A minibinder against a carboxymuconolactone decarboxylase-like protein

The chemical problem at this site was how to hold a stretch of loop in which hydrophobic side chains, acidic groups and open backbone lay side by side. A binder that covers such a surface displaces water from all of them, and has to give the polar groups something in return. The loop and the helical surface beside it belonged to the target, a carboxymuconolactone decarboxylase-like domain-containing protein from Actinomycetota.

Target sequence: MKTAMSRFPVHDELTAPDGSVPVLRGALATAGQLPNFLGVLAGSPAALRGYARFRGELRHGSLTRPTLERISLAVAQHHRSQPGLALHARTARAVGIGIDEVALAREFDSGDPEQAALLHYLRPLVEGDGPPMHLHEEAREAGWSDEQLLEAIAFVALESFTAMVNVAGDVPVDGSMEETRQLRAA

Starting minibinder, 88 residues: SPFDADELFAQIRRLLRQLKEEGAPAAAEVAQKLEEVAARVRREGGDLPEAQHLLSVIQRKIDAIRAFLAAGGKQENIQQLLDFIWNR

Predicted complex (target, then binder):
Amino acid sequence: MKTAMSRFPVHDELTAPDGSVPVLRGALATAGQLPNFLGVLAGSPAALRGYARFRGELRHGSLTRPTLERISLAVAQHHRSQPGLALHARTARAVGIGIDEVALAREFDSGDPEQAALLHYLRPLVEGDGPPMHLHEEAREAGWSDEQLLEAIAFVALESFTAMVNVAGDVPVDGSMEETRQLRAA
Amino acid sequence: SPFDADELFAQIRRLLRQLKEEGAPAAAEVAQKLEEVAARVRREGGDLPEAQHLLSVIQRKIDAIRAFLAAGGKQENIQQLLDFIWNR
Repeated sequence: MKTAMSRFPVHDELTAPDGSVPVLRGALATAGQLPNFLGVLAGSPAALRGYARFRGELRHGSLTRPTLERISLAVAQHHRSQPGLALHARTARAVGIGIDEVALAREFDSGDPEQAALLHYLRPLVEGDGPPMHLHEEAREAGWSDEQLLEAIAFVALESFTAMVNVAGDVPVDGSMEETRQLRAA
Repeated sequence: SPFDADELFAQIRRLLRQLKEEGAPAAAEVAQKLEEVAARVRREGGDLPEAQHLLSVIQRKIDAIRAFLAAGGKQENIQQLLDFIWNR
């Protein structure tokens, strides 16, 4: 008998429902490994397909990868999602975000004034409030366009969904089973 | 992929469902047929990353079924095997 680490099965492309298989195979083709989060979400083909479509569109949007990683760290910290924190600490470093900046992003902050203005804007939203007008104005003055702010809001919603699944499902941290250690989806 | 991964995936999925539906009586046959698929993936997929990943996932399942059989292959233990294969 083994301790139940996840409340939902962690599927692979061989065990998942038929409707999830194309998304999982696509993720494998791109990244070479399946994150535990995707394996869990694959139990619902509808949720997995929606997630993959939403994430795919935002990755081709107006925000850079380092900006998205900072948002991911902040949202994962807010929800206390250990799988999200472990994943994004690694992927943030892979795109050039230093250790001190990772720690700051987890607190909705940055030493880069542009990034700080965005994260300060997003923090009330994640906490269940609307951003006050002065934070909206500060984000615009720092250079964030309407398009970028809308995409940041959308990405907060996406990462909040991810964090909720990880927390509700007790999803295991990637690599905790100590076999392969592919940390990035890209 | 240069090899027919879709056909192989479908075959593997059918074999695993057969084990789930039929239980212990199917275990030896499913293990043997999965081993044949693994050999085919190795032969036809070579060093392709997709083929290597598939081999690793198939082999973990084959090893579990073979261990189940070596321990007696009893139906009373089938759920423990299925829980392992369906990845907790």

All structures and binding effects described here were computed, and none was measured.

In the starting model, binder helices 1 and 3 lay against target residues D12 through L28, while helix 4 and the C-terminal tail reached target T15 and V10. Each variant was compared with the template, meaning the best design up to that point.

Variant 1. L16R put a long, charged side chain on binder helix 1, where the leucine had only grazed target L14. With this mutation, the design likely ranked below the template as a binder. The model could not place it on the target with confidence, so there were no new contacts to read. A charge may have been hard to accommodate beside the target's leucine, or may have disturbed the binder's own packing.

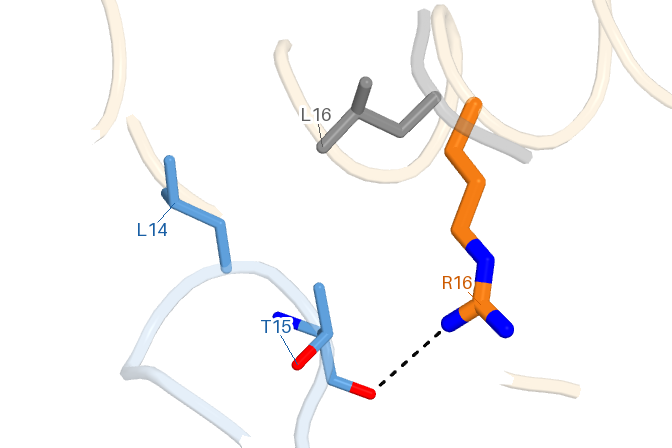
The L16R site with target L14 and T15, showing the old side chain in gray, the new one in orange and target residues in blue. Throughout, dashed lines are the polar contacts of just the one model drawn; the text follows the consensus of the predictions, so the two can differ.

Variant 2. A5Q+F84A changed a helix 1 alanine that brushed target R25 and a helix 4 phenylalanine with no lasting target contact. Our model estimated that the pair boosted binding, and this variant became the template. Q5 still only brushed R25, and A84 stayed out of the interface. The contacts did not explain the gain, and neither mutation could be credited alone.

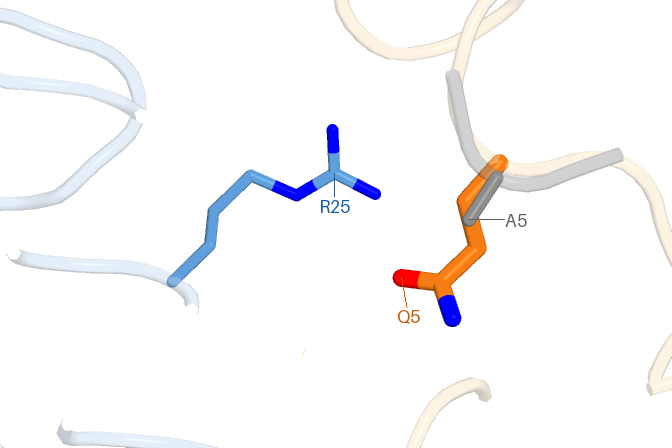
The A5Q site with target R25.

Variant 3. F9R+R88G altered helix 1 and the last residue of the tail. F9 had rested against target E13, L14 and R25. R88 had lain along target V10, H11 and D12, pairing its backbone with that of V10 and hydrogen bonding to N36 and the backbones of H11 and L34. Checked in silico, the variant looked like a downgrade and was set aside. R9 kept contact with target E13 and L14 and formed a salt bridge to E13, but left R25, and G88 held nothing steadily. Binder V57 gained packing against target D12, while binder L16 lost its contact with L14 and N87 its hydrogen bond to V10. The released tail was a plausible cause, although the arginine at position 9 may have contributed.

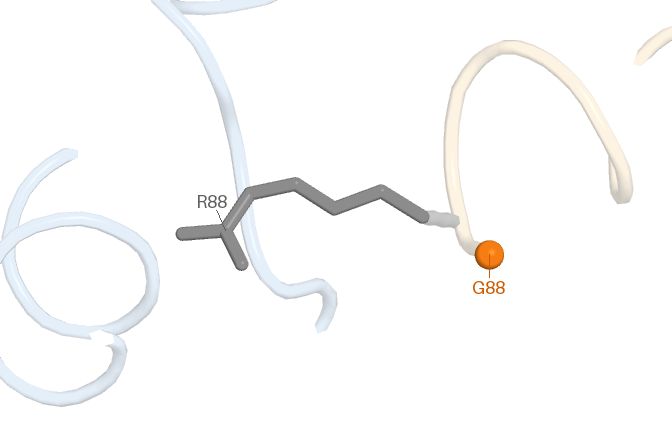
The R88G site, with the old binder superimposed on the new pose and no target residue near enough to draw.

Variant 4. D4N+W86E changed a binder loop aspartate that had no regular target partner, along with the helix 4 tryptophan that lay against target T15 and hydrogen bonded to its backbone. For the complex, this was predicted to be an affinity-reducing change, and the template stood. No reliable binding geometry emerged. Glutamate has neither the broad face of an indole nor its hydrogen bond donor, which might explain the loss, but D4N was never tested separately.

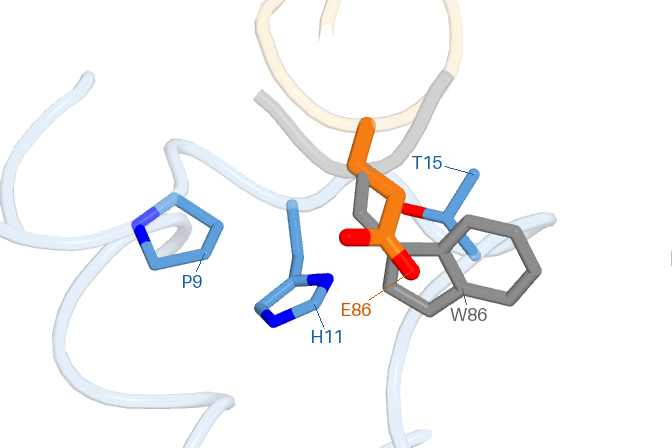
The W86E site with target P9, H11 and T15.

Variant 5. R17A+R88V removed two binder arginines. R17, on helix 1, had formed a salt bridge with target D18, and R88 had tied the tail to target V10 through D12, L34 and N36. Relative to the template, the pair was predicted to be detrimental to binding and was not kept. The binder's position became uncertain. Losing positive charge and hydrogen bond donors beside an acidic loop could reasonably have hurt at either position.

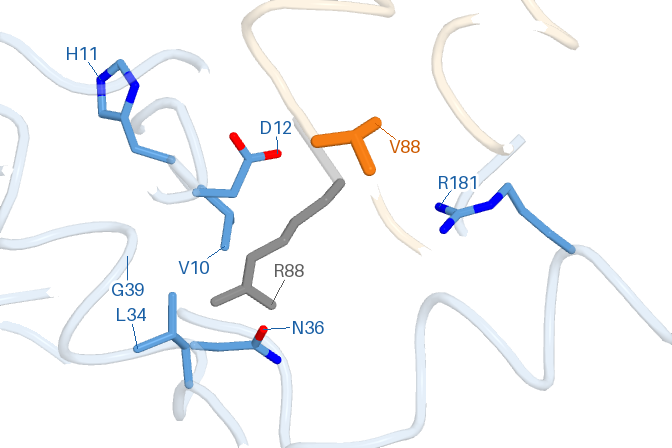
The R88V site with nearby target residues, including V10, H11, D12, L34 and N36.

Variant 6. I12H+L54K put polar side chains on helices 1 and 3, in place of two aliphatic residues that both pressed against target L14. The computed binding outcome, compared with the template, was a large loss. The model gave no trustworthy complex. I12 and L54 appeared to line a hydrophobic pocket for L14, where histidine and lysine would be costly to bury and might also loosen the packing between the helices.

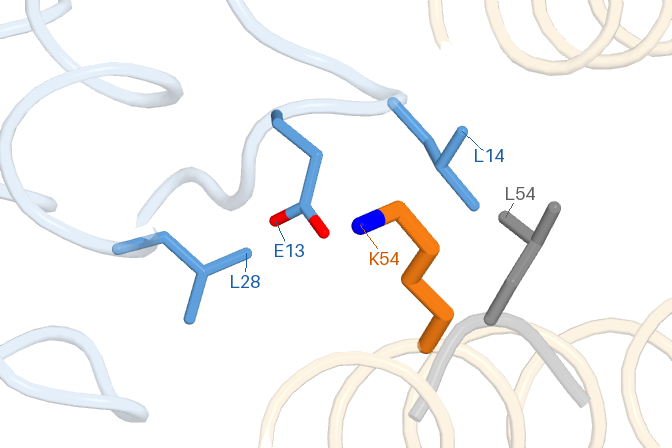
The L54K site with target E13, L14 and L28.

Variant 7. R13M+Q80T changed a helix 1 arginine and a helix 4 glutamine. Q80 had no persistent target contact, whereas R13 hydrogen bonded to the backbones of target E13 and A16, leaned on L14 and formed a salt bridge with D18. With these mutations, the binder was predicted to rank far below the template, and it could not be placed reliably. Methionine can mimic the aliphatic stem of arginine, but cannot donate to backbone carbonyls or pair with a carboxylate. That made R13M the likelier cause, though it was not isolated.

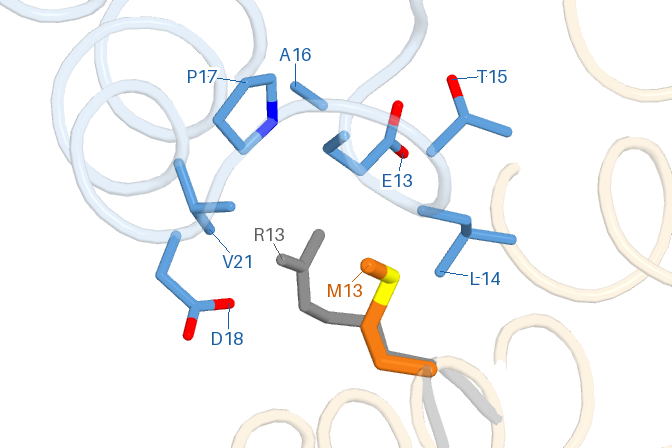
The R13M site, with the variant superimposed on the earlier design's pose, beside target E13 through D18 and V21.

Variant 8. I85V trimmed one carbon from a helix 4 residue that skimmed target T15. Our model estimated that it left binding about the same, so the template kept its isoleucine. V85 skimmed T15 just as lightly, suggesting that the extra carbon did little at this edge of the interface.

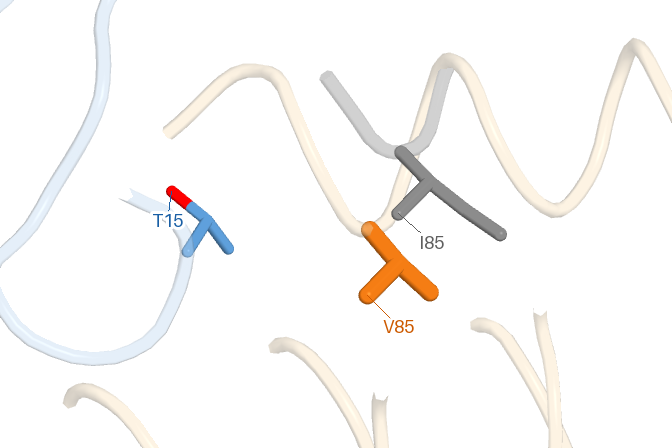
The I85V site with target T15.

Variant 9. L16Q+W86S made two hydrophobic positions polar. In the template, L16 sat against target L14, and W86 covered target T15 and bonded to its backbone. In silico, the combination looked like a severe downgrade. No convincing bound arrangement was found. Both mutations probably withdrew nonpolar cover from neighboring residues of the target loop, but their shares of the loss could not be separated.

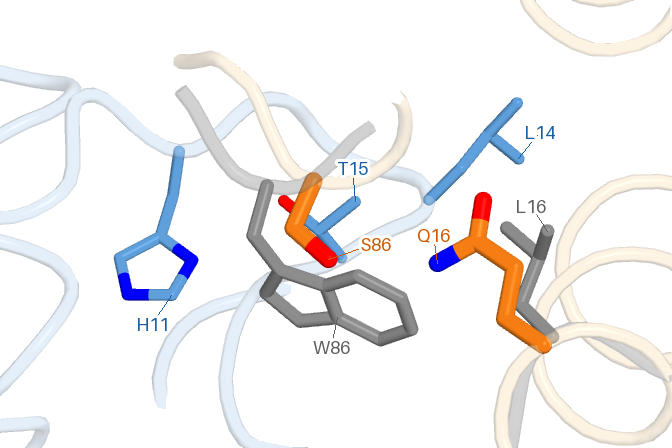
The L16Q+W86S sites, with the variant superimposed on the earlier design's pose, beside target H11, L14 and T15.

Variant 10. W86R changed only the tryptophan that packed and hydrogen bonded at target T15. It was modelled as an affinity-reducing change, and the tryptophan stayed. The variant's placement was too doubtful to yield contacts. Since arginine is also large and can donate hydrogen bonds, the result suggested that the flat, nonpolar ring mattered, which also fitted the glutamate and serine variants.

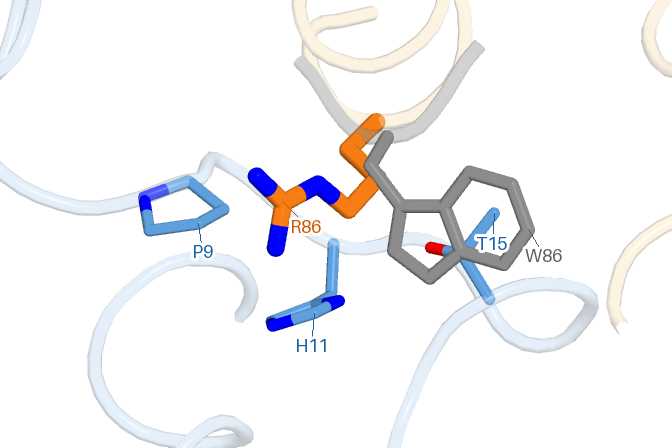
The W86R site with target P9, H11 and T15.

Variant 11. F9I exchanged the helix 1 ring that lay against target E13, L14 and R25 for a smaller, branched side chain. Relative to the template, it was predicted to be highly beneficial for binding, and it was carried forward. I9 touched the same residues. Elsewhere, binder V57 gained packing against target D12 and R88 against target M177, while hydrogen bonds from binder W86, N87 and R88 to the backbones of target T15, V10 and H11, respectively, disappeared. Isoleucine may have let the helices seat more comfortably, but the contacts alone did not account for so large a gain.

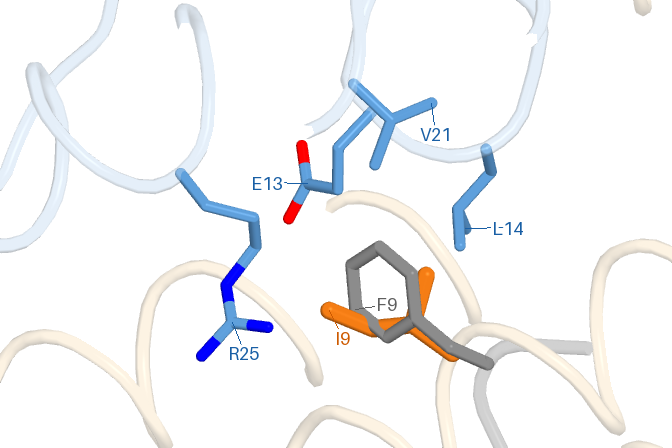
The F9I site with target E13, L14, V21 and R25.

Variant 12. Q5A+D6Y restored the original alanine at position 5 and put a tyrosine next to it on helix 1. Q5 had grazed target R25, and D6 had formed a salt bridge with it. Against the template, the predicted binding outcome was a gain, and both mutations were kept. A5 and Y6 touched R25 only lightly, but binder E50 on helix 3 recovered the salt bridge to R25 seen in the starting model, and R88 left target M177. The target's arginine may have been better placed with E50 as its partner, though neither mutation was tested alone.

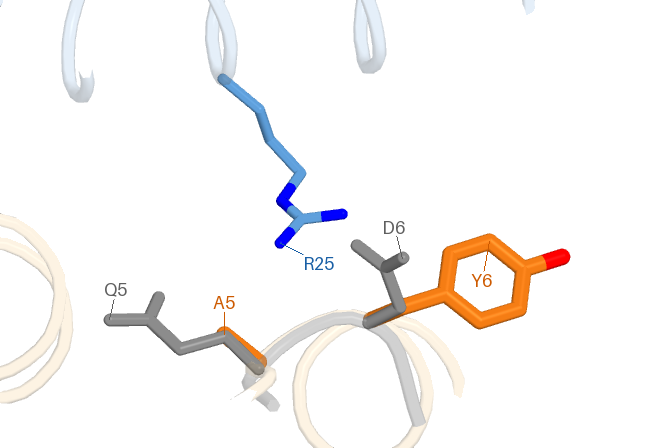
The Q5A+D6Y sites with target R25.

Variant 13. I12V+I58M shortened a helix 1 residue that packed against target L14 and put a more flexible side chain at a helix 3 position that scarcely reached it. With both, the design likely ranked alongside the template as a binder, and the template was retained. V12 still packed against L14, and M58 remained marginal. Set beside I12H+L54K, this suggested that the pocket tolerated modest changes in shape that kept it nonpolar.

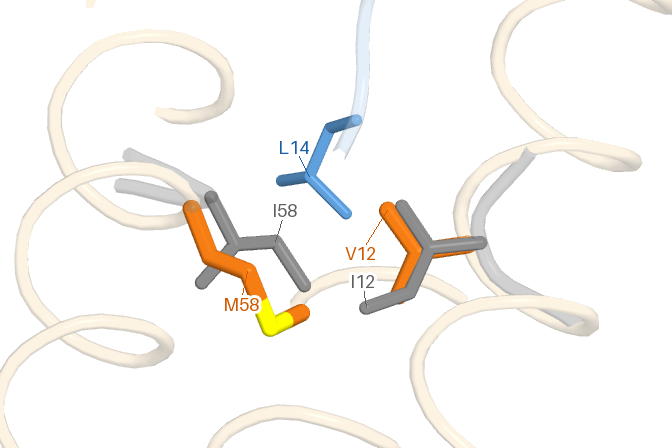
The I12V+I58M sites with target L14.

Variant 14. I9L+R88A changed the isoleucine, which now rested on target E13 and R25, and the terminal arginine, which packed against target V10 and paired with its backbone. Our model estimated that the mutations diminished binding, and they were dropped. L9 kept the same partners, whereas A88 hardly reached V10 and lost the backbone pairing. The arginine side chain may have held the tail in register, although a poorer fit of leucine could not be excluded.

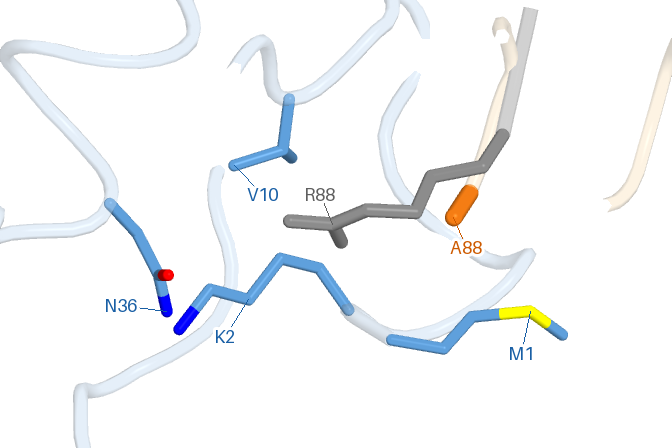
The R88A site with target M1, K2, V10 and N36.

Variant 15. L16F+N87D enlarged the leucine that met target L14 and put a negative charge on a tail residue that brushed target P9. Checked computationally, this looked like a major downgrade. F16 still met L14, binder I9 regained contact with it, and D87 lightly touched target M5, P9 and V10. These contacts offered no clear explanation. Crowding by the ring and the cost of partly desolvating a carboxylate were both possible.

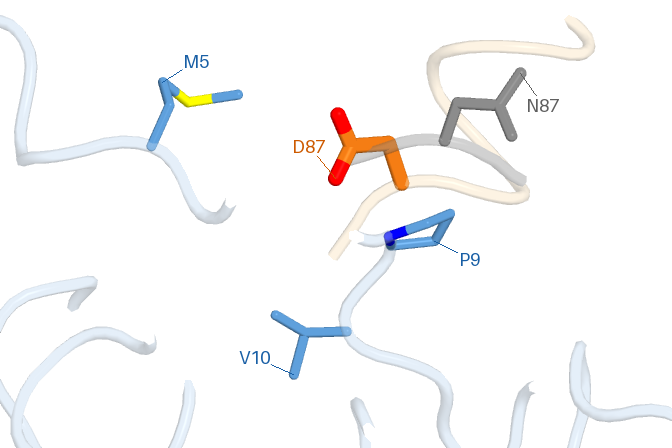
The N87D site with target M5, P9 and V10.

Variant 16. E50W+N87F placed aromatic rings at the helix 3 glutamate that paired with target R25 and at the tail asparagine beside target P9. For the complex, the change was predicted to be strongly affinity-reducing, and the template stood. W50 found no stable target partner, while F87 settled against target F8 and P9. The lost salt bridge may have outweighed the new packing, or the phenylalanine may itself have pulled the tail out of place.

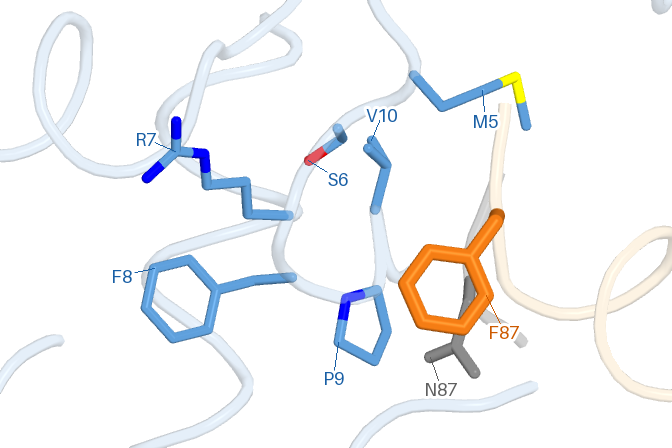
The N87F site, with the old binder superimposed on the new pose, beside target M5 through V10.

The best design overall was variant 12, which differed from the start by D6Y+F9I+F84A, position 5 having returned to alanine. It was predicted to bind far better than the starting design, and its interface was modelled with confidence.

Final sequence: SPFDAYELIAQIRRLLRQLKEEGAPAAAEVAQKLEEVAARVRREGGDLPEAQHLLSVIQRKIDAIRAFLAAGGKQENIQQLLDAIWNR

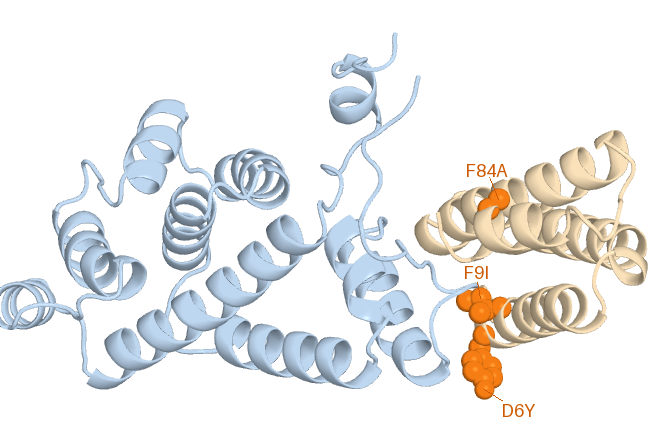
The whole final complex, with the target in pale blue, the binder in pale orange and side chains that differ from the start as orange spheres.

The predictions favored a binder that enclosed target L14 with aliphatic side chains, supplied by I12, L16, L54 and V57, and answered the polar groups around it. Binder R13 engaged the loop backbone and target D18, E50 and D4 paired with target R25, H53 bonded to target E13, and K61 paired with target D12. The roles of H53, V57 and K61 rested on the modelled structure alone. Single mutations gave the clearest preferences: isoleucine over phenylalanine at binder position 9, leucine over arginine at 16, and tryptophan over arginine at 86, against target T15. Paired mutations argued less directly for keeping arginine at 13 and 88, possibly also at 17, glutamate at 50 and asparagine at 87. The changes to avoid, by these predictions, were polar or charged residues in the pocket for L14, removal of the arginines along the target loop, and added aromatic bulk at positions 16, 50 and 87.